Engineer: The target is ribosome-binding factor A from Fibrobacterota, possibly just one domain of it: MSRRTDRLDEQFREEISKLLQKGLKDPRVSSLTSITRVEITDDLSYAKIMVSVMGSDKEKRDTLIGLKNSAGFIRTVLGKALKIRKIPEMNFVLDENLEHAMHIESILADLKQKGEL

The starting design is an antibody Fv, with its heavy chain (HC) and light chain (LC) each numbered sequentially: VH: EVQLQQSGAELVRPGASVKLSCTASGFTISRYSIHWVKQRPEQGLEWIGRIVPKDGYTRYAPKFQDKATITADTSSNTAYLQLSSLTSEDTAVYYCTRFLSPDGDALAYWGQGTTLTVSS VL: DIQMTQTTSSLSASLGDRVTISCRASQDIDDLLNWYQQKPDGTVKLLIYYADELASGVPSRFSGSGSGTDYSLTISNLEQEDIATYFCQQDYGYPYTFGGGTKVEIK

Structure prediction before any mutation:
Amino acid sequence: MSRRTDRLDEQFREEISKLLQKGLKDPRVSSLTSITRVEITDDLSYAKIMVSVMGSDKEKRDTLIGLKNSAGFIRTVLGKALKIRKIPEMNFVLDENLEHAMHIESILADLKQKGEL
Amino acid sequence: EVQLQQSGAELVRPGASVKLSCTASGFTISRYSIHWVKQRPEQGLEWIGRIVPKDGYTRYAPKFQDKATITADTSSNTAYLQLSSLTSEDTAVYYCTRFLSPDGDALAYWGQGTTLTVSS
Amino acid sequence: DIQMTQTTSSLSASLGDRVTISCRASQDIDDLLNWYQQKPDGTVKLLIYYADELASGVPSRFSGSGSGTDYSLTISNLEQEDIATYFCQQDYGYPYTFGGGTKVEIK
């Protein structure tokens, strides 16, 4: 992985996070959405944007739809903020690793409270 | 050295389907996008679409949305282009390509091309 | 779709000539313009990317220029090995599109 793509991963995460704090116009995007990780291909053609949404399955699905519909706007903001010649195509997905980890921590915390650890 | 090795020439009947292959060496396709380009003698070059093999994520030019299916097998380091409902308009040379990396956004690596002839 | 136009389909020049090939986009493509060389045997090689960046291994007699909608490829000192067809291509937006090509021949 080149230094350029490593730095872009962080810059994407930061800039999209700023947009979420200001709020997107699409009402389907939950206010409890965070960008957890960005993975950009070595050729800068594609970015996987992993999100965490606190809420119901419906809120999670609606948020992904809203982000997809906002992709053009997000691309424009990223182009201006990062001053890069080409913005990778973005695919927004749920961060299943974070959700799995939070579930395991909840189980472990419950076991400790019950004295079974 | 980065190389893209394409399957051999194909002669097929109208209405049939064909699947062309593109095997990479010198890099792992899961870390890149693999693109397909069509060239007819008098029509020039046309971008068909691309796949991100790690995710299976694809994008197609609208003209090819119902004609082409791009797939990949990361275990064999191979990308595929399937063309359906073949007509004489599909007679062309098909190239697989990859972008320059890490410092470029252009199609820097090209396979040798596969000639497809659709003949009744 | 962004249309790329190379109005000259064929040109002839003498060895040593300065040759310029034009390419016009149907909209501003923000310098996201690439140039390719295709030899008669079908081999395709990237020459220029980002309108004016010379690809690795490409002779310095090749150069690119332009901005907005109008771009050019220049060969400052035409050599025998430069007999080929030259294509411009935009990667500003999907679908990526190519110009119709300009064939360069030696007089």

How does it sit?

Analyst: Every structure, gain, loss and tie here is a computational estimate, not a measurement. The HC covers the target's Asp42–Ser45 loop and the strand residues Glu39, Tyr46, Lys48, Glu89 and Asn91. The LC mostly meets a basic target loop at Arg85 and Lys86. Each mutant is built on and compared with the incumbent, the best design so far.

Engineer: LC Leu32, in CDR-L1, packs against target Arg85 and Lys86. Is Leu32→Asn predicted to be harmful or helpful?

Analyst: Neither, apparently, so the incumbent stays. Asn32 leaves Arg85 but hydrogen-bonds to Lys86, which also gains a salt bridge from LC Asp91. LC Tyr94 loses touch with target Glu89. The gains and losses probably cancel.

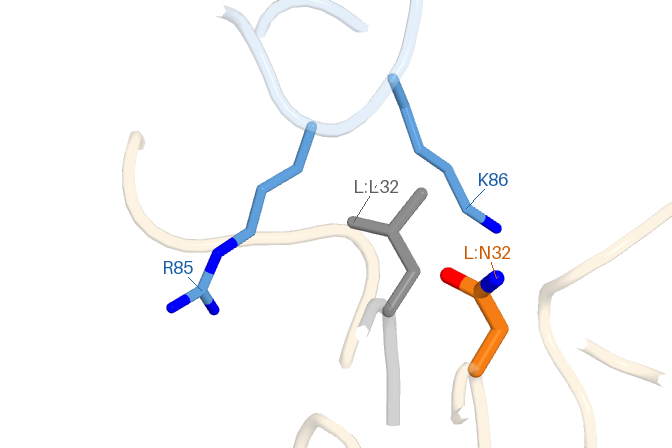
LC Leu32→Asn beside target Arg85 and Lys86, with the old side chain gray, the new one orange and target residues blue. Throughout, dashed lines are the polar contacts of just the one model drawn; some don't hold up in repeat predictions, and the text doesn't count them.

Engineer: HC Val52, in CDR-H2, rests against target Tyr46. Would Val52→Ile make a stronger or weaker candidate?

Analyst: Weaker, the prediction suggests, and the mutant has no reliable placement. The space beside Tyr46 may be too tight for an extra carbon.

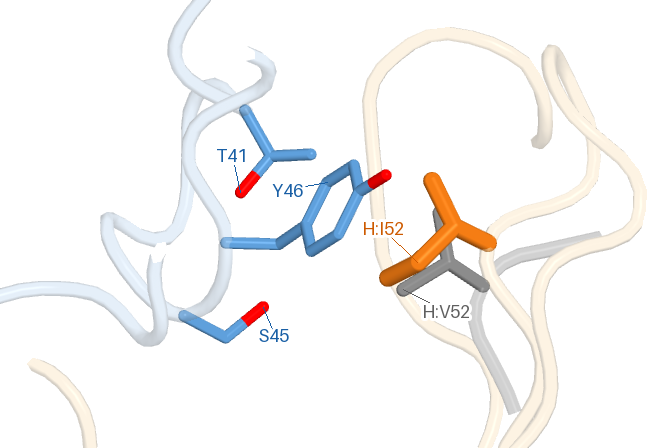
HC Val52→Ile with target Thr41, Ser45 and Tyr46.

Engineer: HC Arg50, in the same CDR, forms a salt bridge with target Glu89. Does Arg50→Lys favour or disfavour binding?

Analyst: It strongly disfavours predicted binding, and the pose becomes uncertain. Lysine keeps the charge, so arginine's reach and broad hydrogen-bonding group probably matter here.

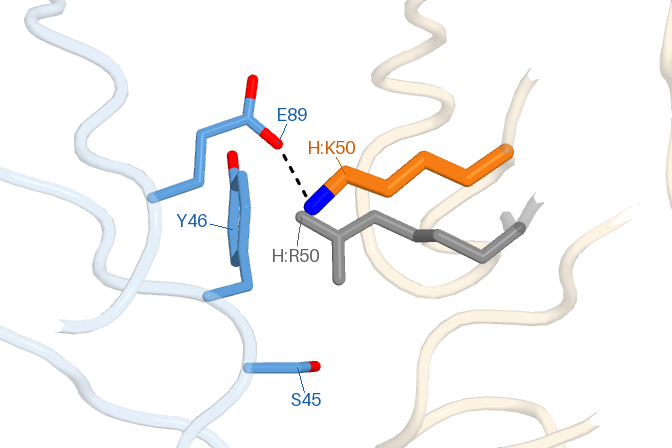
HC Arg50→Lys with target Ser45, Tyr46 and Glu89.

Engineer: LC Glu53, in CDR-L2, pairs with the charge of target Arg85. Is binding enhanced by Glu53→Asn?

Analyst: No, it is predicted to be diminished, with no trustworthy arrangement to inspect. Asparagine is shorter and neutral, so losing the salt bridge is a likely cause.

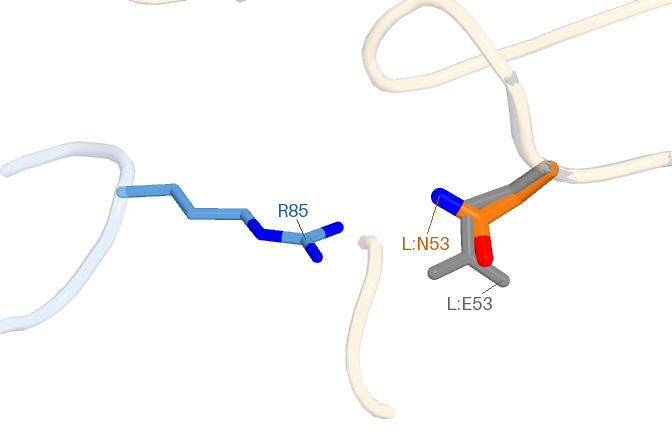
LC Glu53→Asn near target Arg85, with the mutant laid onto the incumbent's pose.

Engineer: HC Arg59, in CDR-H2, lies against target Glu89 and forms a salt bridge with it. What's the verdict on Arg59→Lys?

Analyst: Neutral: modelled binding is about the same, and the incumbent stands. Lys59 preserves both interactions. Elsewhere, HC Ser33 gains a hydrogen bond to target Asp43, while LC Tyr94 slips off Glu89. Unlike HC position 50, this one seems to accept either basic side chain.

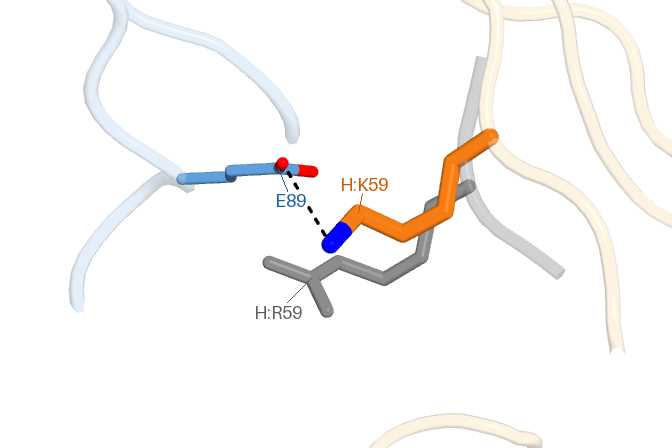
HC Arg59→Lys beside target Glu89.

Engineer: Back to LC Leu32, against target Arg85 and Lys86. Give me a call on Leu32→Asp: keep, cut or indifferent?

Analyst: Indifferent; predicted binding is flat, so leucine stays. Asp32 only grazes Lys86, and the new salt bridge to that lysine again comes from LC Asp91. An acid near a basic patch evidently needn't help, perhaps because it never engages closely.

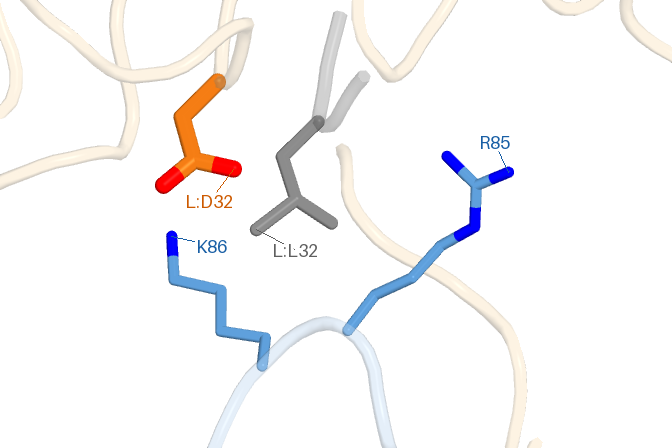
LC Leu32→Asp with target Arg85 and Lys86.

Engineer: HC Tyr32, in CDR-H1, lies against target Asp42 and Asp43. Is Tyr32→His harmful or helpful?

Analyst: Harmful, according to the prediction. His32 touches only Asp43, though HC Ser33 adds a hydrogen bond to that residue. The smaller ring may cover this loop less well.

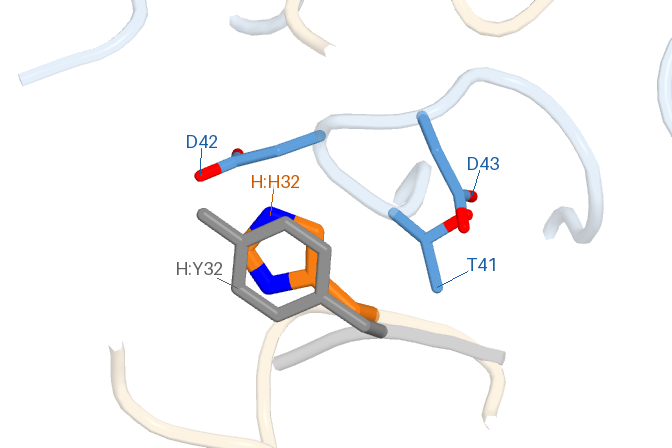
HC Tyr32→His with target Thr41, Asp42 and Asp43.

Engineer: HC Arg59 pairs with target Glu89, and LC Tyr50, in CDR-L2, leans on target Arg85. Would HC Arg59→Ser with LC Tyr50→Gln be a stronger or weaker candidate?

Analyst: A weaker one, as computed, and its position is doubtful. Serine cannot make the salt bridge, and glutamine offers Arg85 no aromatic face. Either or both could be responsible.

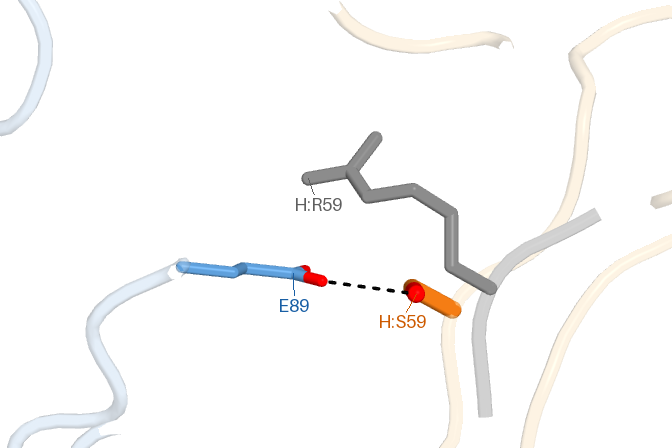
HC Arg59→Ser, one of the paired mutations, beside target Glu89.

Engineer: HC Arg31, in CDR-H1, holds target Asp42 through packing, a salt bridge and a hydrogen bond between backbones. Comment on whether Arg31→Asn favours binding.

Analyst: It is expected to disfavour binding, and no dependable pose emerges. Asparagine could still make the backbone bond, which points to arginine's charge and length as the loss.

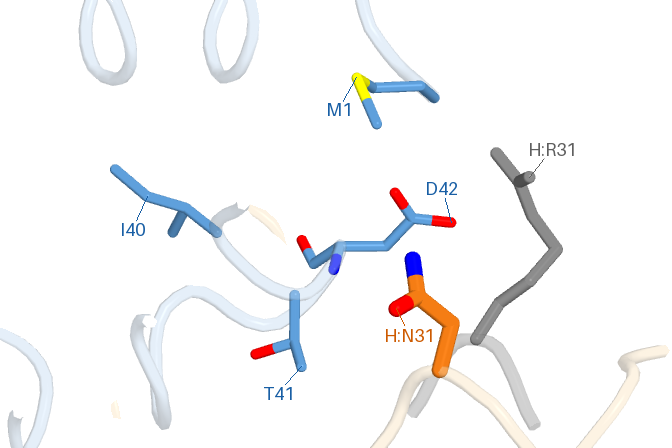
HC Arg31→Asn with target Met1, Ile40, Thr41 and Asp42.

Engineer: HC Pro102, in CDR-H3, just brushes target Arg4, Asp42 and Leu44. LC Tyr94, in CDR-L3, sits against target Glu89. Is binding enhanced by HC Pro102→Gly with LC Tyr94→Phe?

Analyst: Yes, predicted binding is enhanced, and this becomes the incumbent. Gly102 lightly touches Asp42, Asp43 and Leu44, and Phe94 still meets Glu89. HC Ser33 gains a hydrogen bond to Asp43, while HC Ser101 loses its bond to the Asp42 backbone. Glycine may let the loop relax, but the contacts explain little, and neither mutation can be credited alone.

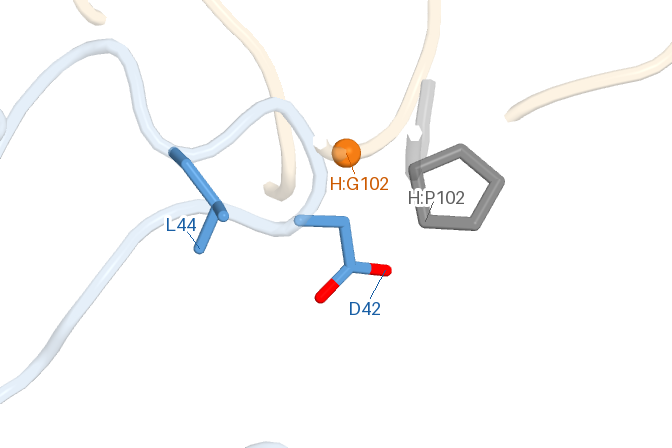
HC Pro102→Gly near target Asp42 and Leu44, with the earlier binder laid onto the mutant's pose.

Engineer: HC Tyr57, in CDR-H2, contacts target Tyr46, Glu89 and Asn91 and hydrogen-bonds to Glu89. HC Tyr32 still covers target Asp42 and Asp43. What's the verdict on Tyr57→Ile with Tyr32→His?

Analyst: Unfavourable, with weaker predicted binding. Ile57 reaches only Tyr46, His32 only Asp42, and HC Asp55 stops packing against Tyr46. Losing the ring and hydroxyl at 57 plausibly hurts, but the histidine could account for the decline by itself.

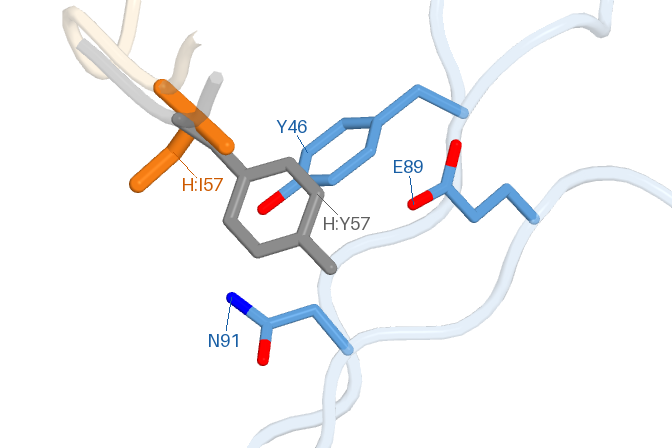
HC Tyr57→Ile, one of the paired mutations, with target Tyr46, Glu89 and Asn91.

Engineer: HC Ser33, in CDR-H1, hydrogen-bonds to target Asp43 and Ser45, with a backbone bond to Asp43 too. Keep, cut or indifferent on Ser33→Asp?

Analyst: Cut; predicted binding worsens sharply, and the mutant cannot be placed with confidence. Replacing a hydrogen-bond donor with a negative charge beside Asp43 probably causes repulsion.

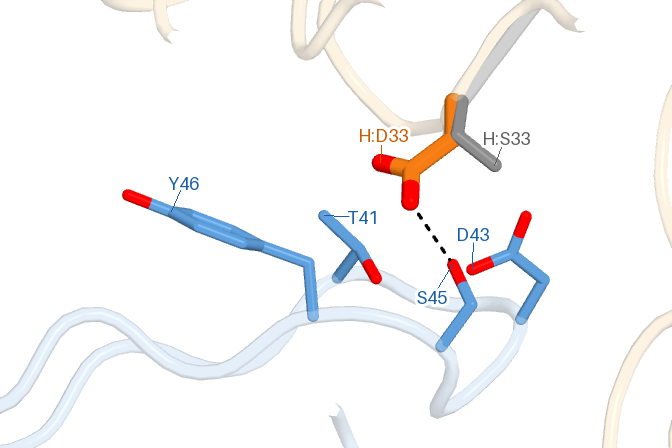
HC Ser33→Asp with target Thr41, Asp43, Ser45 and Tyr46.

Engineer: On this incumbent, with HC Tyr32 against target Asp42 and Asp43, is Tyr32→His alone harmful or helpful?

Analyst: Harmful again in the prediction. This time His32 touches both aspartates, so lost contacts don't explain it. Tyrosine's larger ring may simply fit better.

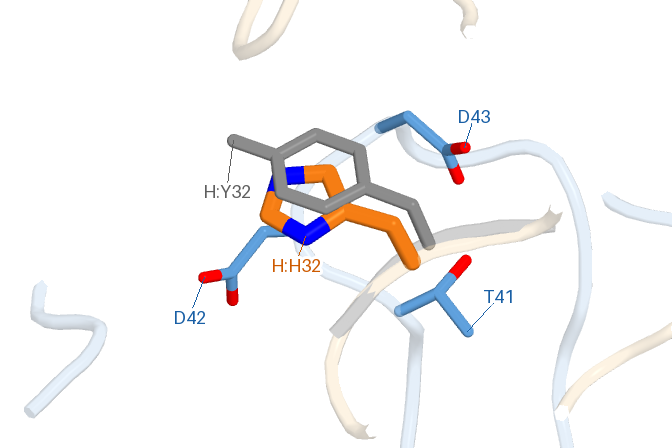
HC Tyr32→His in the current background, with target Thr41, Asp42 and Asp43.

Engineer: Return to HC Ser33 and its hydrogen bonds to target Asp43 and Ser45. Would Ser33→Thr be stronger or weaker?

Analyst: Stronger, it seems from the prediction, making it the incumbent. Thr33 retains those bonds and also packs against Asp43. HC Arg31 picks up target Met1, while HC Tyr57 loses its packing against target Glu89. The added methyl probably fills space while the hydroxyl keeps its role.

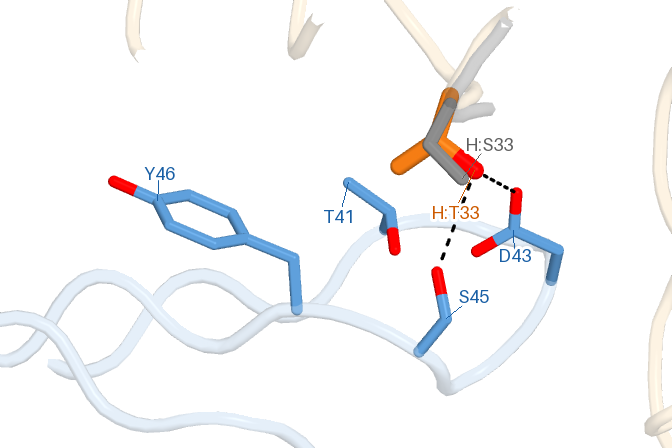
HC Ser33→Thr with target Thr41, Asp43, Ser45 and Tyr46.

Engineer: HC Phe99, in CDR-H3, presses against target Asp43 and Ser45. Does Phe99→Leu favour or disfavour binding?

Analyst: It favours modelled binding and is carried forward. Leu99 keeps Asp43 but leaves Ser45, so the contacts don't account for the gain. A smaller hydrophobic group may ease crowding.

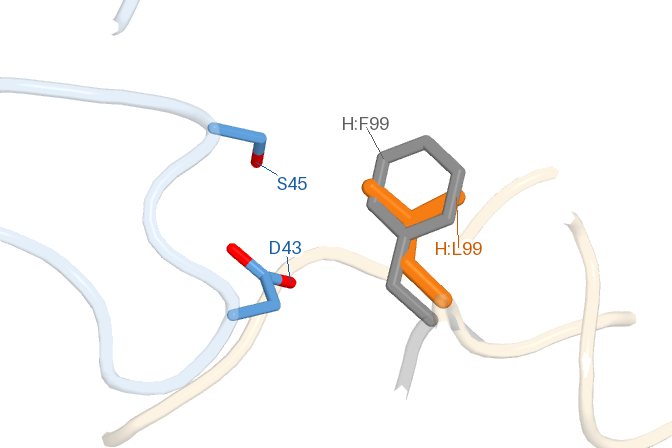
HC Phe99→Leu with target Asp43 and Ser45.

Engineer: Which design comes out best overall?

Analyst: That one, carrying HC Ser33→Thr, Phe99→Leu and Pro102→Gly, plus LC Tyr94→Phe. It is predicted to bind far better than the start, with a confidently modelled interface: VH: EVQLQQSGAELVRPGASVKLSCTASGFTISRYTIHWVKQRPEQGLEWIGRIVPKDGYTRYAPKFQDKATITADTSSNTAYLQLSSLTSEDTAVYYCTRLLSGDGDALAYWGQGTTLTVSS VL: DIQMTQTTSSLSASLGDRVTISCRASQDIDDLLNWYQQKPDGTVKLLIYYADELASGVPSRFSGSGSGTDYSLTISNLEQEDIATYFCQQDYGFPYTFGGGTKVEIK

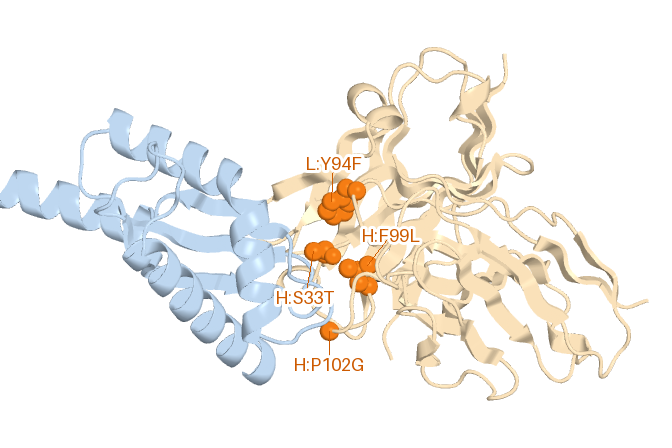
The whole final complex, with the target pale blue, the binder pale orange and side chains that differ from the start as orange spheres.

Engineer: So what does this target want from a binder?

Analyst: The predictions favour matched charges around a closely fitted acidic loop. At target Asp42, Asp43 and Ser45, they favour HC Arg31 for charge, Tyr32 for cover, Thr33 as a small hydrogen-bond donor and Leu99 for modest hydrophobic bulk. HC Gly102 and LC Phe94 are supported only as a pair.

Target Glu89 is best met by arginine at HC 50 and either arginine or lysine at HC 59. Target Tyr46 suits compact HC Val52 with aromatic HC Tyr57 alongside. Target Arg85 suits an acid at LC 53, while LC 32 is tolerant. HC Lys54, Asp55 and Asp105 pair with target Glu39, Lys48 and Lys86 respectively, though no mutant probes them.

The predictions argue against histidine at HC 32, extra bulk at HC 52 and neutral replacements for HC Arg31 or LC Glu53. Above all, they disfavour lysine at HC 50 and an acid at HC 33.